Student: A tyrosine sticks out from a helix in the middle of this site. The target is a tetratricopeptide TPR_2 repeat protein from Petrotoga, and its partner is a 92-residue minibinder.

Target sequence: MSKELAYYYNQKANTMLEKGNYLNAASYYKKAISLLPEDPMFYHNIGVCYMLSEDYEKASKFLEIALEKGIDLDETNLYLAHSLYEIEKYEDILHLKEPQDGQNKINFLIIKSKAALKSGNNEVAKKIVSHLKISGYNSQELELIEKMI

Starting binder: MTPAELQEFVDTQLSDSRTIAEESGASAEVLQRALSLVEEFGRLYQGGAPDERFERLAARAREVAADANPDMRRELQEMATAMVDFVEEANS

This is the structural model for those sequences.
């Protein structure tokens, strides 16, 4: 199997994605996956492609595969949380590994707190809001979430 | 690269070059040079040509890219790099 050909198709897919051509981008990512199915980056990338085209169900499936294959990107966990939220799988979000990056972690925790409220897990939401406030984060969105607890 | 993978790469690049040329308004001359480069890569790779043939082919692709509009230039530059990478991988 040609590793360089897989990377080439992934690069062509990235170019198509930058142009907003999500259908062709997904097709090229699938070619990369077919050639090198153990590379988690391709699954992350096609997941982002589906997320940007608002196919959140496919996005979540591919982002989960990227995590299963050991992707080491905080963005994967954040984008998975976003996609799961859009398809109303709130409980699944509560069990995801948290990003380590400062802004990615904040964005993830905001999504997780909203998912906790949507799934009736108010104690989880309270803990997250408290953590963010103690960490010095403040926003109108956080205040709104806090009022809903 | 397997023979099936090589054929898929060649077919994909021929199709992409035509599509990009049509969408970007590239000259027929630039398109024909691009298609010829792709076809020559396929013949050289299938025939097990020595590395220097691929280096010259990549250099020719970069020369065609220099005369091309931005979209065709990007495509030709990416193809030139990929050709060298494929050969280096095959030798490793």
């Amino acid at each position: 199997m040609s590793k360089e050909l897989a990377y080439y198709y992934n690069q062509k897919a990235n170019t198509m994605l930058e142009k907003g051509n999500y259908l062709n981008a997904a097709s090229y990512y699938k070619k990369a996956i077919s050639l090198l199915p153990e590379d988690p980056m391709f699954y992350h990338n096609i997941g982002v492609c589906y997320m940007l085209s608002e196919d959140y169900e496919k996005a979540s499936k591919f982002l989960e595969i990227a995590l299963e294959k050991g992707i080491d990107l905080d963005e994967t966990n954040l984008y998975l949380a976003h996609s799961l939220y859009e398809i109303e799988k709130y409980e699944d979000i509560l069990h995801l590994k948290e990003p380590q990056d400062g802004q990615n972690k904040i964005n993830f925790l905001i999504i997780k707190s909203k998912a906790a409220l949507k799934s009736g897990n108010n104690e989880v939401a309270k803990k997250i809001v408290s953590h963010l406030k103690i960490s010095g984060y403040n926003s109108q969105e956080l205040e709104l979430i806090e009022k809903m607890i | 690269m397997t023979p099936a993978e090589l054929q898929e790469f060649v077919d994909t690049q021929l199709s992409d070059s035509r599509t990009i040329a049509e969408e970007s308004g590239a000259s027929a001359e630039v398109l024909q040079r691009a298609l010829s480069l792709v076809e020559e890569f396929g013949r050289l790779y299938q025939g097990g040509a020595p590395d220097e043939r691929f280096e010259r082919l990549a250099a020719r692709a970069r020369e065609v890219a220099a005369d091309a509009n931005p979209d065709m230039r990007r495509e030709l530059q990416e193809m030139a790099t990929a050709m060298v990478d494929f050969v280096e991988e095959a030798n490793s």

How does the binder meet that tyrosine?

Tutor: It surrounds the target's Tyr8 with Phe9 and Gln13 from its helix 1, and Ala82 and Phe86 from its helix 4. Farther out, charged binder residues pair with the target's Lys12, Glu18 and Lys31. All structures and outcomes here are computed predictions, not measurements.

Student: What is your verdict on the first round, Glu78→Ile: a help, a hindrance, or neither?

Tutor: A predicted help. On binder helix 4, the glutamate only grazes the target's Tyr8, Gln11 and Thr15, whereas isoleucine rests against Tyr8 and Gln11. A nonpolar side chain probably suits the ring better than a charge does. Elsewhere, binder Glu8 gains contact with target Tyr9, while packing against target Leu35 and Lys3 is lost. The edit enters the running best.

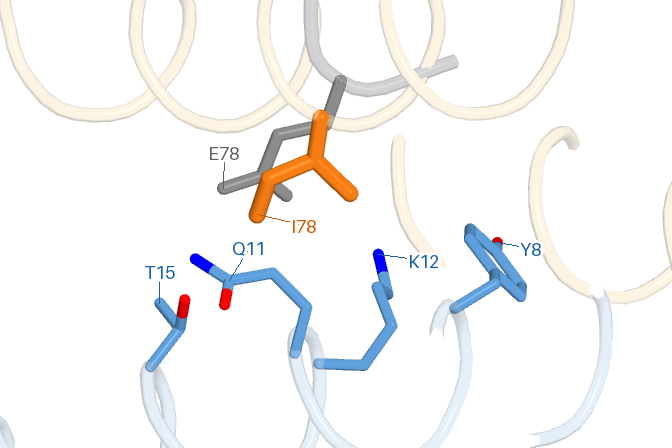
Glu78→Ile, with the old side chain in gray, the new one in orange, and the target's Tyr8, Gln11, Lys12 and Thr15 in blue. The close-ups each come from a single predicted structure, whose polar contacts are dashed; only those that persist from model to model count as bonds in the text.

Student: Tell me plainly whether Ala82→Leu helps or harms binding.

Tutor: It harms predicted binding greatly. The binder's Ala82, on helix 4, lies directly against target Tyr8, and with leucine there is no reliable model of the complex. The likely reason is that the gap fits a methyl group and little more. Alanine stays.

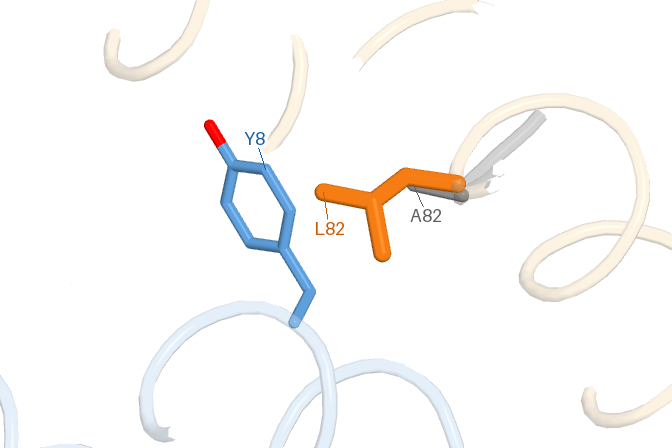
Ala82→Leu, laid onto the earlier design's pose, beside the target's Tyr8.

Student: True or false: Asp85→Gly would boost affinity.

Tutor: True, predicted affinity goes up. The aspartate on binder helix 4 presses against the target's Glu4, putting like charges together, while glycine hardly reaches it. Relief from that repulsion seems to outweigh both glycine's usual cost in a helix and a lost contact between binder Phe86 and target Tyr8. The running best now carries Glu78→Ile/Asp85→Gly.

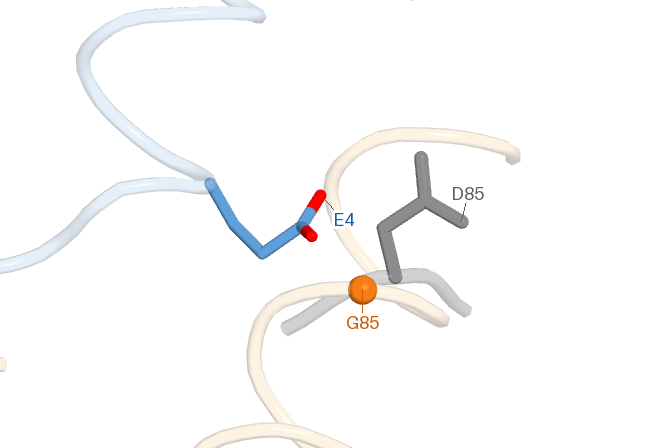
Asp85→Gly beside the target's Glu4.

Student: What is the expected outcome of Phe86→Leu?

Tutor: Probably unchanged binding. Either side chain on binder helix 4 leans on the target's Glu4 and Leu5, so an aromatic ring appears unnecessary. Binder Phe9 also gains contact with target Leu5, and binder Glu23 pairs with target Lys19, without a net benefit. The running best keeps phenylalanine.

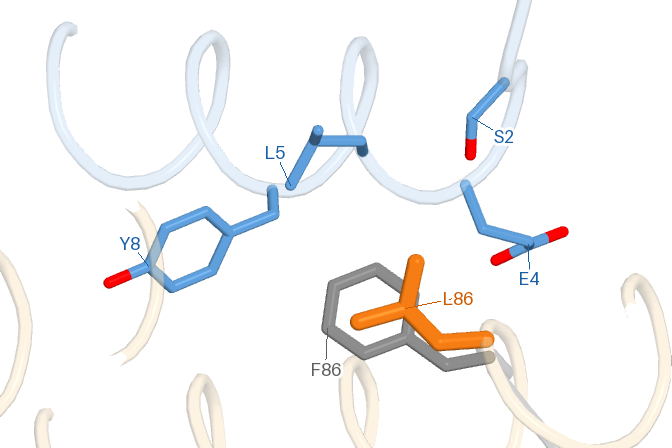
Phe86→Leu with the target's Ser2, Glu4, Leu5 and Tyr8.

Student: Is Ile78→Tyr a help, a hindrance, or neither?

Tutor: A large hindrance, by prediction. Tyrosine still touches the target's Gln11 and adds a hydrogen bond to its Thr15, but gives up isoleucine's contact with Tyr8. The salt bridge from binder Arg74 to target Glu18 also goes, and new helix 1 packing against target Leu5 and Leu35 does not compensate. The ring may be too bulky to settle where isoleucine does, and isoleucine stays.

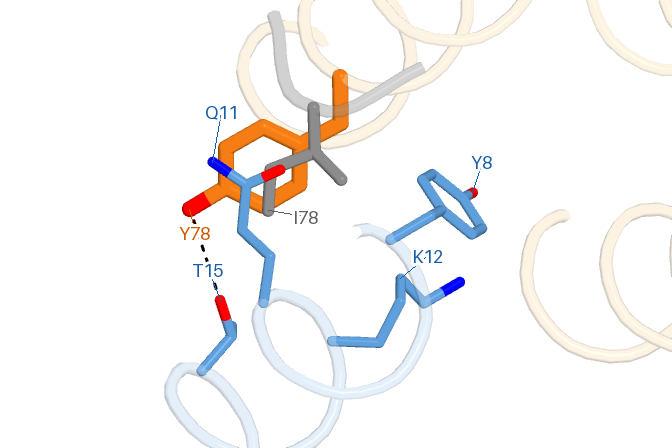
Ile78→Tyr with the target's Tyr8, Gln11, Lys12 and Thr15.

Student: Does Ala82→Leu help or harm in this round, with Gly85 now in the binder?

Tutor: It harms modelled binding severely again. Alanine's close fit against target Tyr8 gives way to a complex that cannot be placed with confidence. Removing a side chain one helical turn away apparently makes no room for leucine, so the edit is dropped.

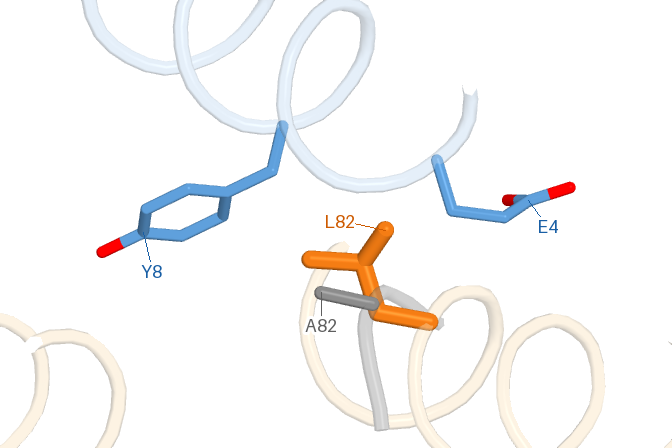
Ala82→Leu with the target's Glu4 and Tyr8.

Student: True or false: Phe86→Tyr would raise affinity.

Tutor: False; predicted affinity falls sharply. The binder's phenylalanine lies against target Glu4 and Leu5, but the tyrosine variant has no trustworthy bound arrangement to inspect. Since leucine is tolerated, the added hydroxyl may be crowded or buried without a partner. Phenylalanine remains.

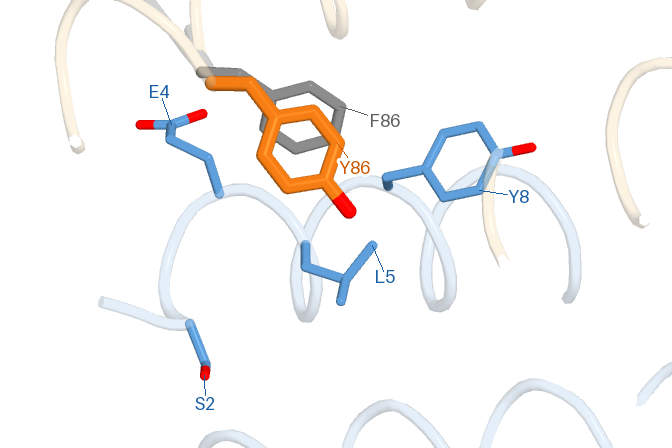
Phe86→Tyr with the target's Ser2, Glu4, Leu5 and Tyr8.

Student: What should I expect from Arg74→Glu?

Tutor: Binding is predicted to stay about level. Arginine on binder helix 4 touches target Thr15 and forms a salt bridge with target Glu18. Glutamate keeps the Thr15 contact but faces Glu18 with a like charge. The contacts don't explain why this costs so little, though water may screen charges at the edge of the site. Arginine is retained.

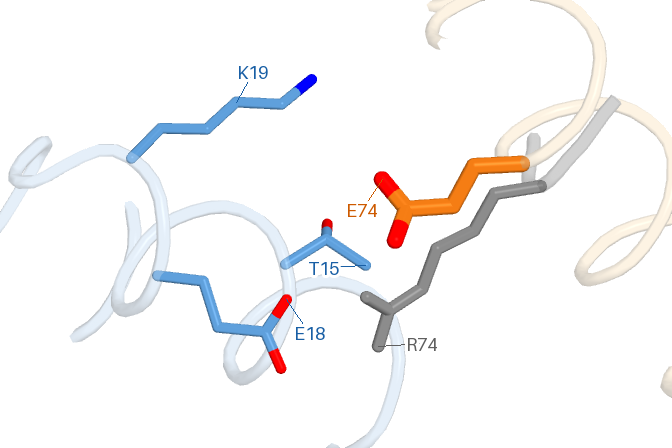
Arg74→Glu with the target's Thr15, Glu18 and Lys19.

Student: Your verdict on Ile78→Glu: help, hindrance, or neither?

Tutor: A major hindrance to computed binding. The restored glutamate touches target Gln11 but not Tyr8, and the binder's Gln13 and Ala82 lose their packing against that ring too. This supports the idea that position 78 needs a compact, nonpolar partner for Tyr8. Isoleucine stays.

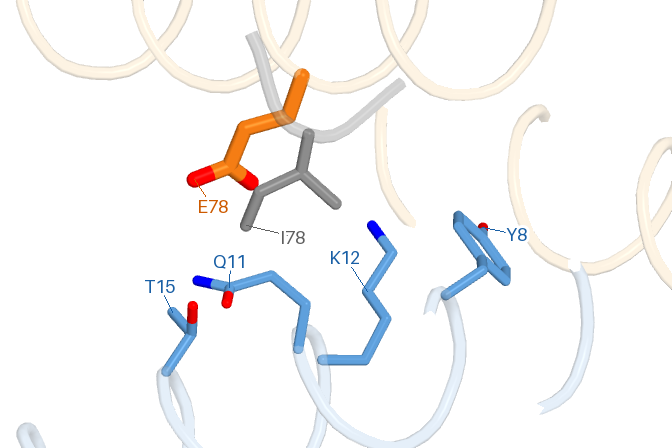
Ile78→Glu with the target's Tyr8, Gln11, Lys12 and Thr15.

Student: Plainly, does Thr12→Arg help or harm?

Tutor: It harms, in the prediction. In the running best, this helix 1 threonine nestles against the target's Tyr8 and Tyr28. Arginine keeps Tyr28, trades Tyr8 for the target's Tyr9, and brings a positive charge near target Lys31. Both its size and its charge may count against it, and it is not kept.

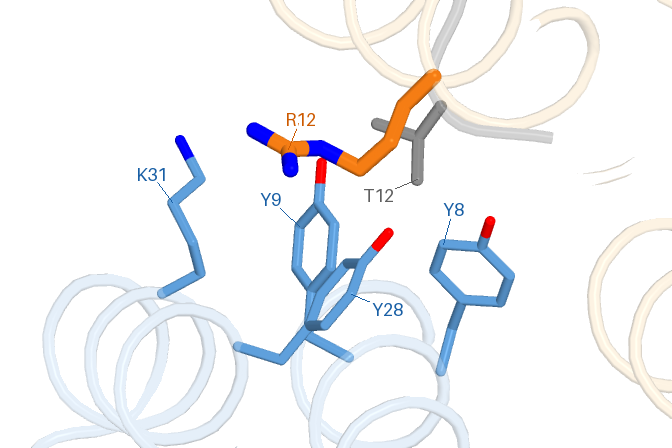
Thr12→Arg with the target's Tyr8, Tyr9, Tyr28 and Lys31.

Student: True or false: Glu8→Ile would strengthen binding.

Tutor: False; expected affinity goes down. The glutamate on binder helix 1 forms a salt bridge with target Lys31, whereas isoleucine merely brushes target Tyr9. Binder Thr12 also loses contact with target Tyr28. A charge pair seems to be traded for almost no packing, so glutamate stays.

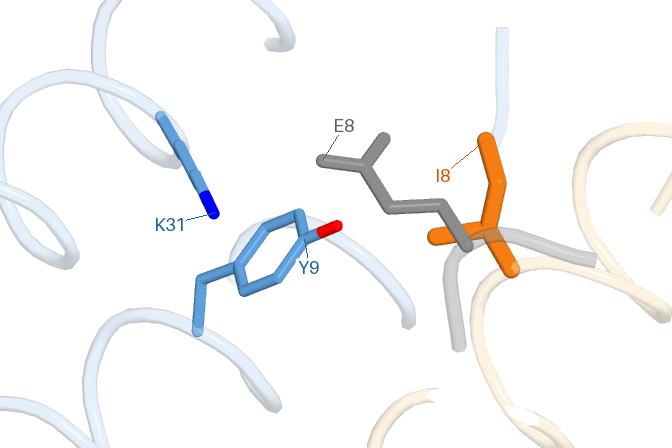
Glu8→Ile with the target's Tyr9 and Lys31.

Student: What is the expected outcome of Thr12→Trp?

Tutor: Probably much weaker binding, going by the prediction. Like threonine, tryptophan contacts the target's Tyr8 and Tyr28, but binder Ile78 loses target Gln11, and binder Glu89 loses its hydrogen bond to the backbone of target Glu4. The bulky ring on helix 1 may shift the binder enough to loosen helix 4. Threonine remains.

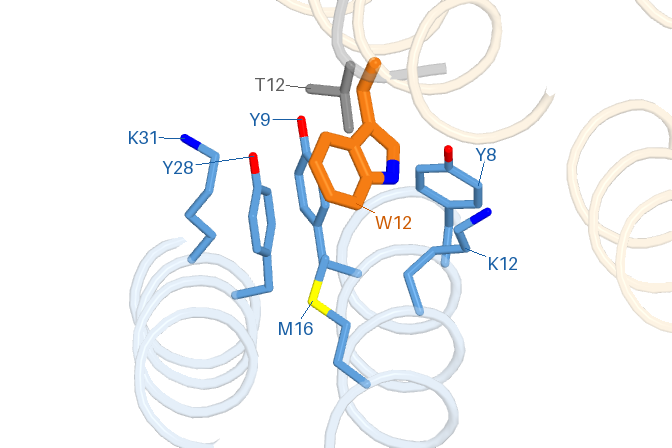
Thr12→Trp with the target's Tyr8, Tyr9, Lys12, Met16, Tyr28 and Lys31.

Student: Would you call Glu89→His a help, a hindrance, or neither?

Tutor: A predicted hindrance. The glutamate on binder helix 4 hydrogen-bonds to the target's Ser2 and to the backbone of its Lys3 and Glu4. Histidine bonds instead to target Glu4 and the backbone of target Met1. The start of a helix exposes backbone NH groups that welcome a negative charge, so glutamate probably caps the target's helix better. It stays.

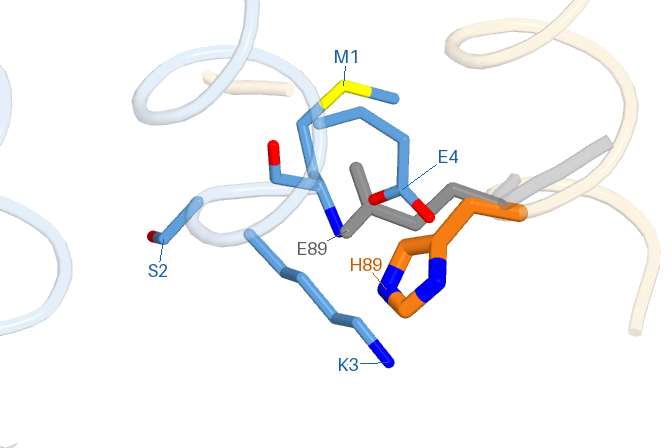
Glu89→His with the target's Met1, Ser2, Lys3 and Glu4.

Student: Tell me whether Glu75→Asp helps or harms.

Tutor: It helps predicted binding. Either acid on binder helix 4 forms a salt bridge with target Lys12, so the differences lie nearby. Binder Gln13 gains a hydrogen bond to Lys12 while losing its packing against target Tyr8, and binder Phe9 gains contact with target Leu5. The shorter side chain may hold the lysine where Gln13 can share it. This edit joins the running best.

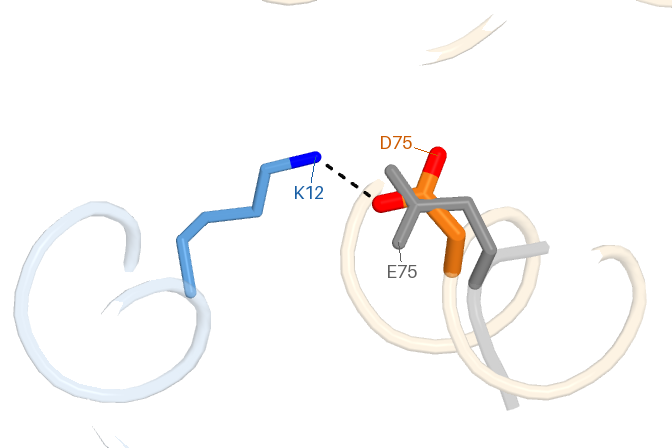
Glu75→Asp beside the target's Lys12.

Student: True or false: Phe9→Ile would boost affinity.

Tutor: False; computed affinity drops steeply. The phenylalanine on binder helix 1 spans the target's Leu5 and Tyr8, while isoleucine reaches only Leu5. Binder Phe86 picks up contact with Tyr8, but that apparently cannot replace the broad ring at position 9. Phenylalanine stays.

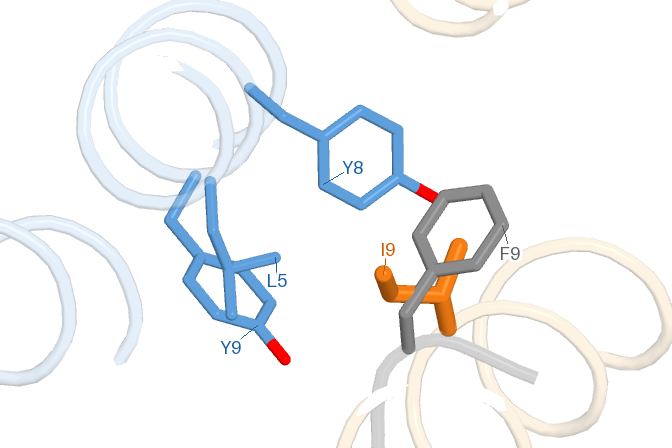
Phe9→Ile with the target's Leu5, Tyr8 and Tyr9.

Student: Which design comes out best overall?

Tutor: The one carrying Glu75→Asp/Glu78→Ile/Asp85→Gly. It ranks far above the start in predicted binding, and its interface is modelled with confidence.

Its sequence is: MTPAELQEFVDTQLSDSRTIAEESGASAEVLQRALSLVEEFGRLYQGGAPDERFERLAARAREVAADANPDMRRDLQIMATAMVGFVEEANS

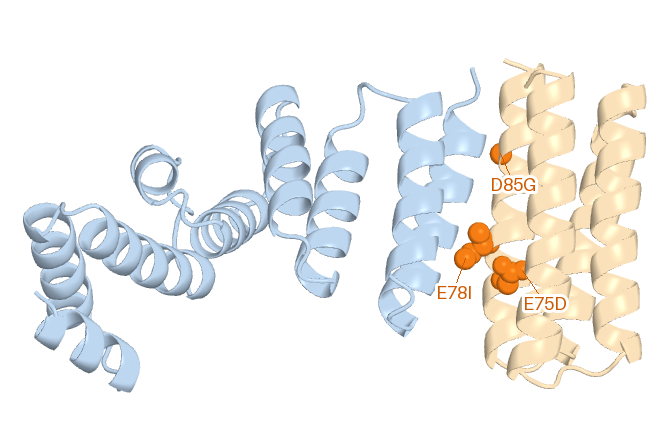
The whole final complex, with the target in pale blue, the binder in pale orange, and the side chains that differ from the start as orange spheres.

Student: So what does this target want from a binder?

Tutor: The predictions favor a snug, largely nonpolar collar around the target's Tyr8. On the binder, that means an aromatic Phe9, a branched Ile78 and a tiny Ala82, with Gln13 supplying a hydrogen bond. Nearby, they favor the small Thr12 against target Tyr28, and either phenylalanine or leucine at binder position 86 against target Glu4 and Leu5.

Around that core they favor acidic binder residues: Glu8 for target Lys31, Asp75 for target Lys12, and Glu89 for the start of the target's helix. Binder Asp16 also pairs with Lys12, though no round tests it, while binder Arg74 tolerates a charge reversal.

The things to avoid on the binder, by these predictions, are bulk at 12 or 82, tyrosine at 78 or 86, isoleucine in place of the ring at 9, and an acid either at 78 or at 85, where it faces the target's Glu4.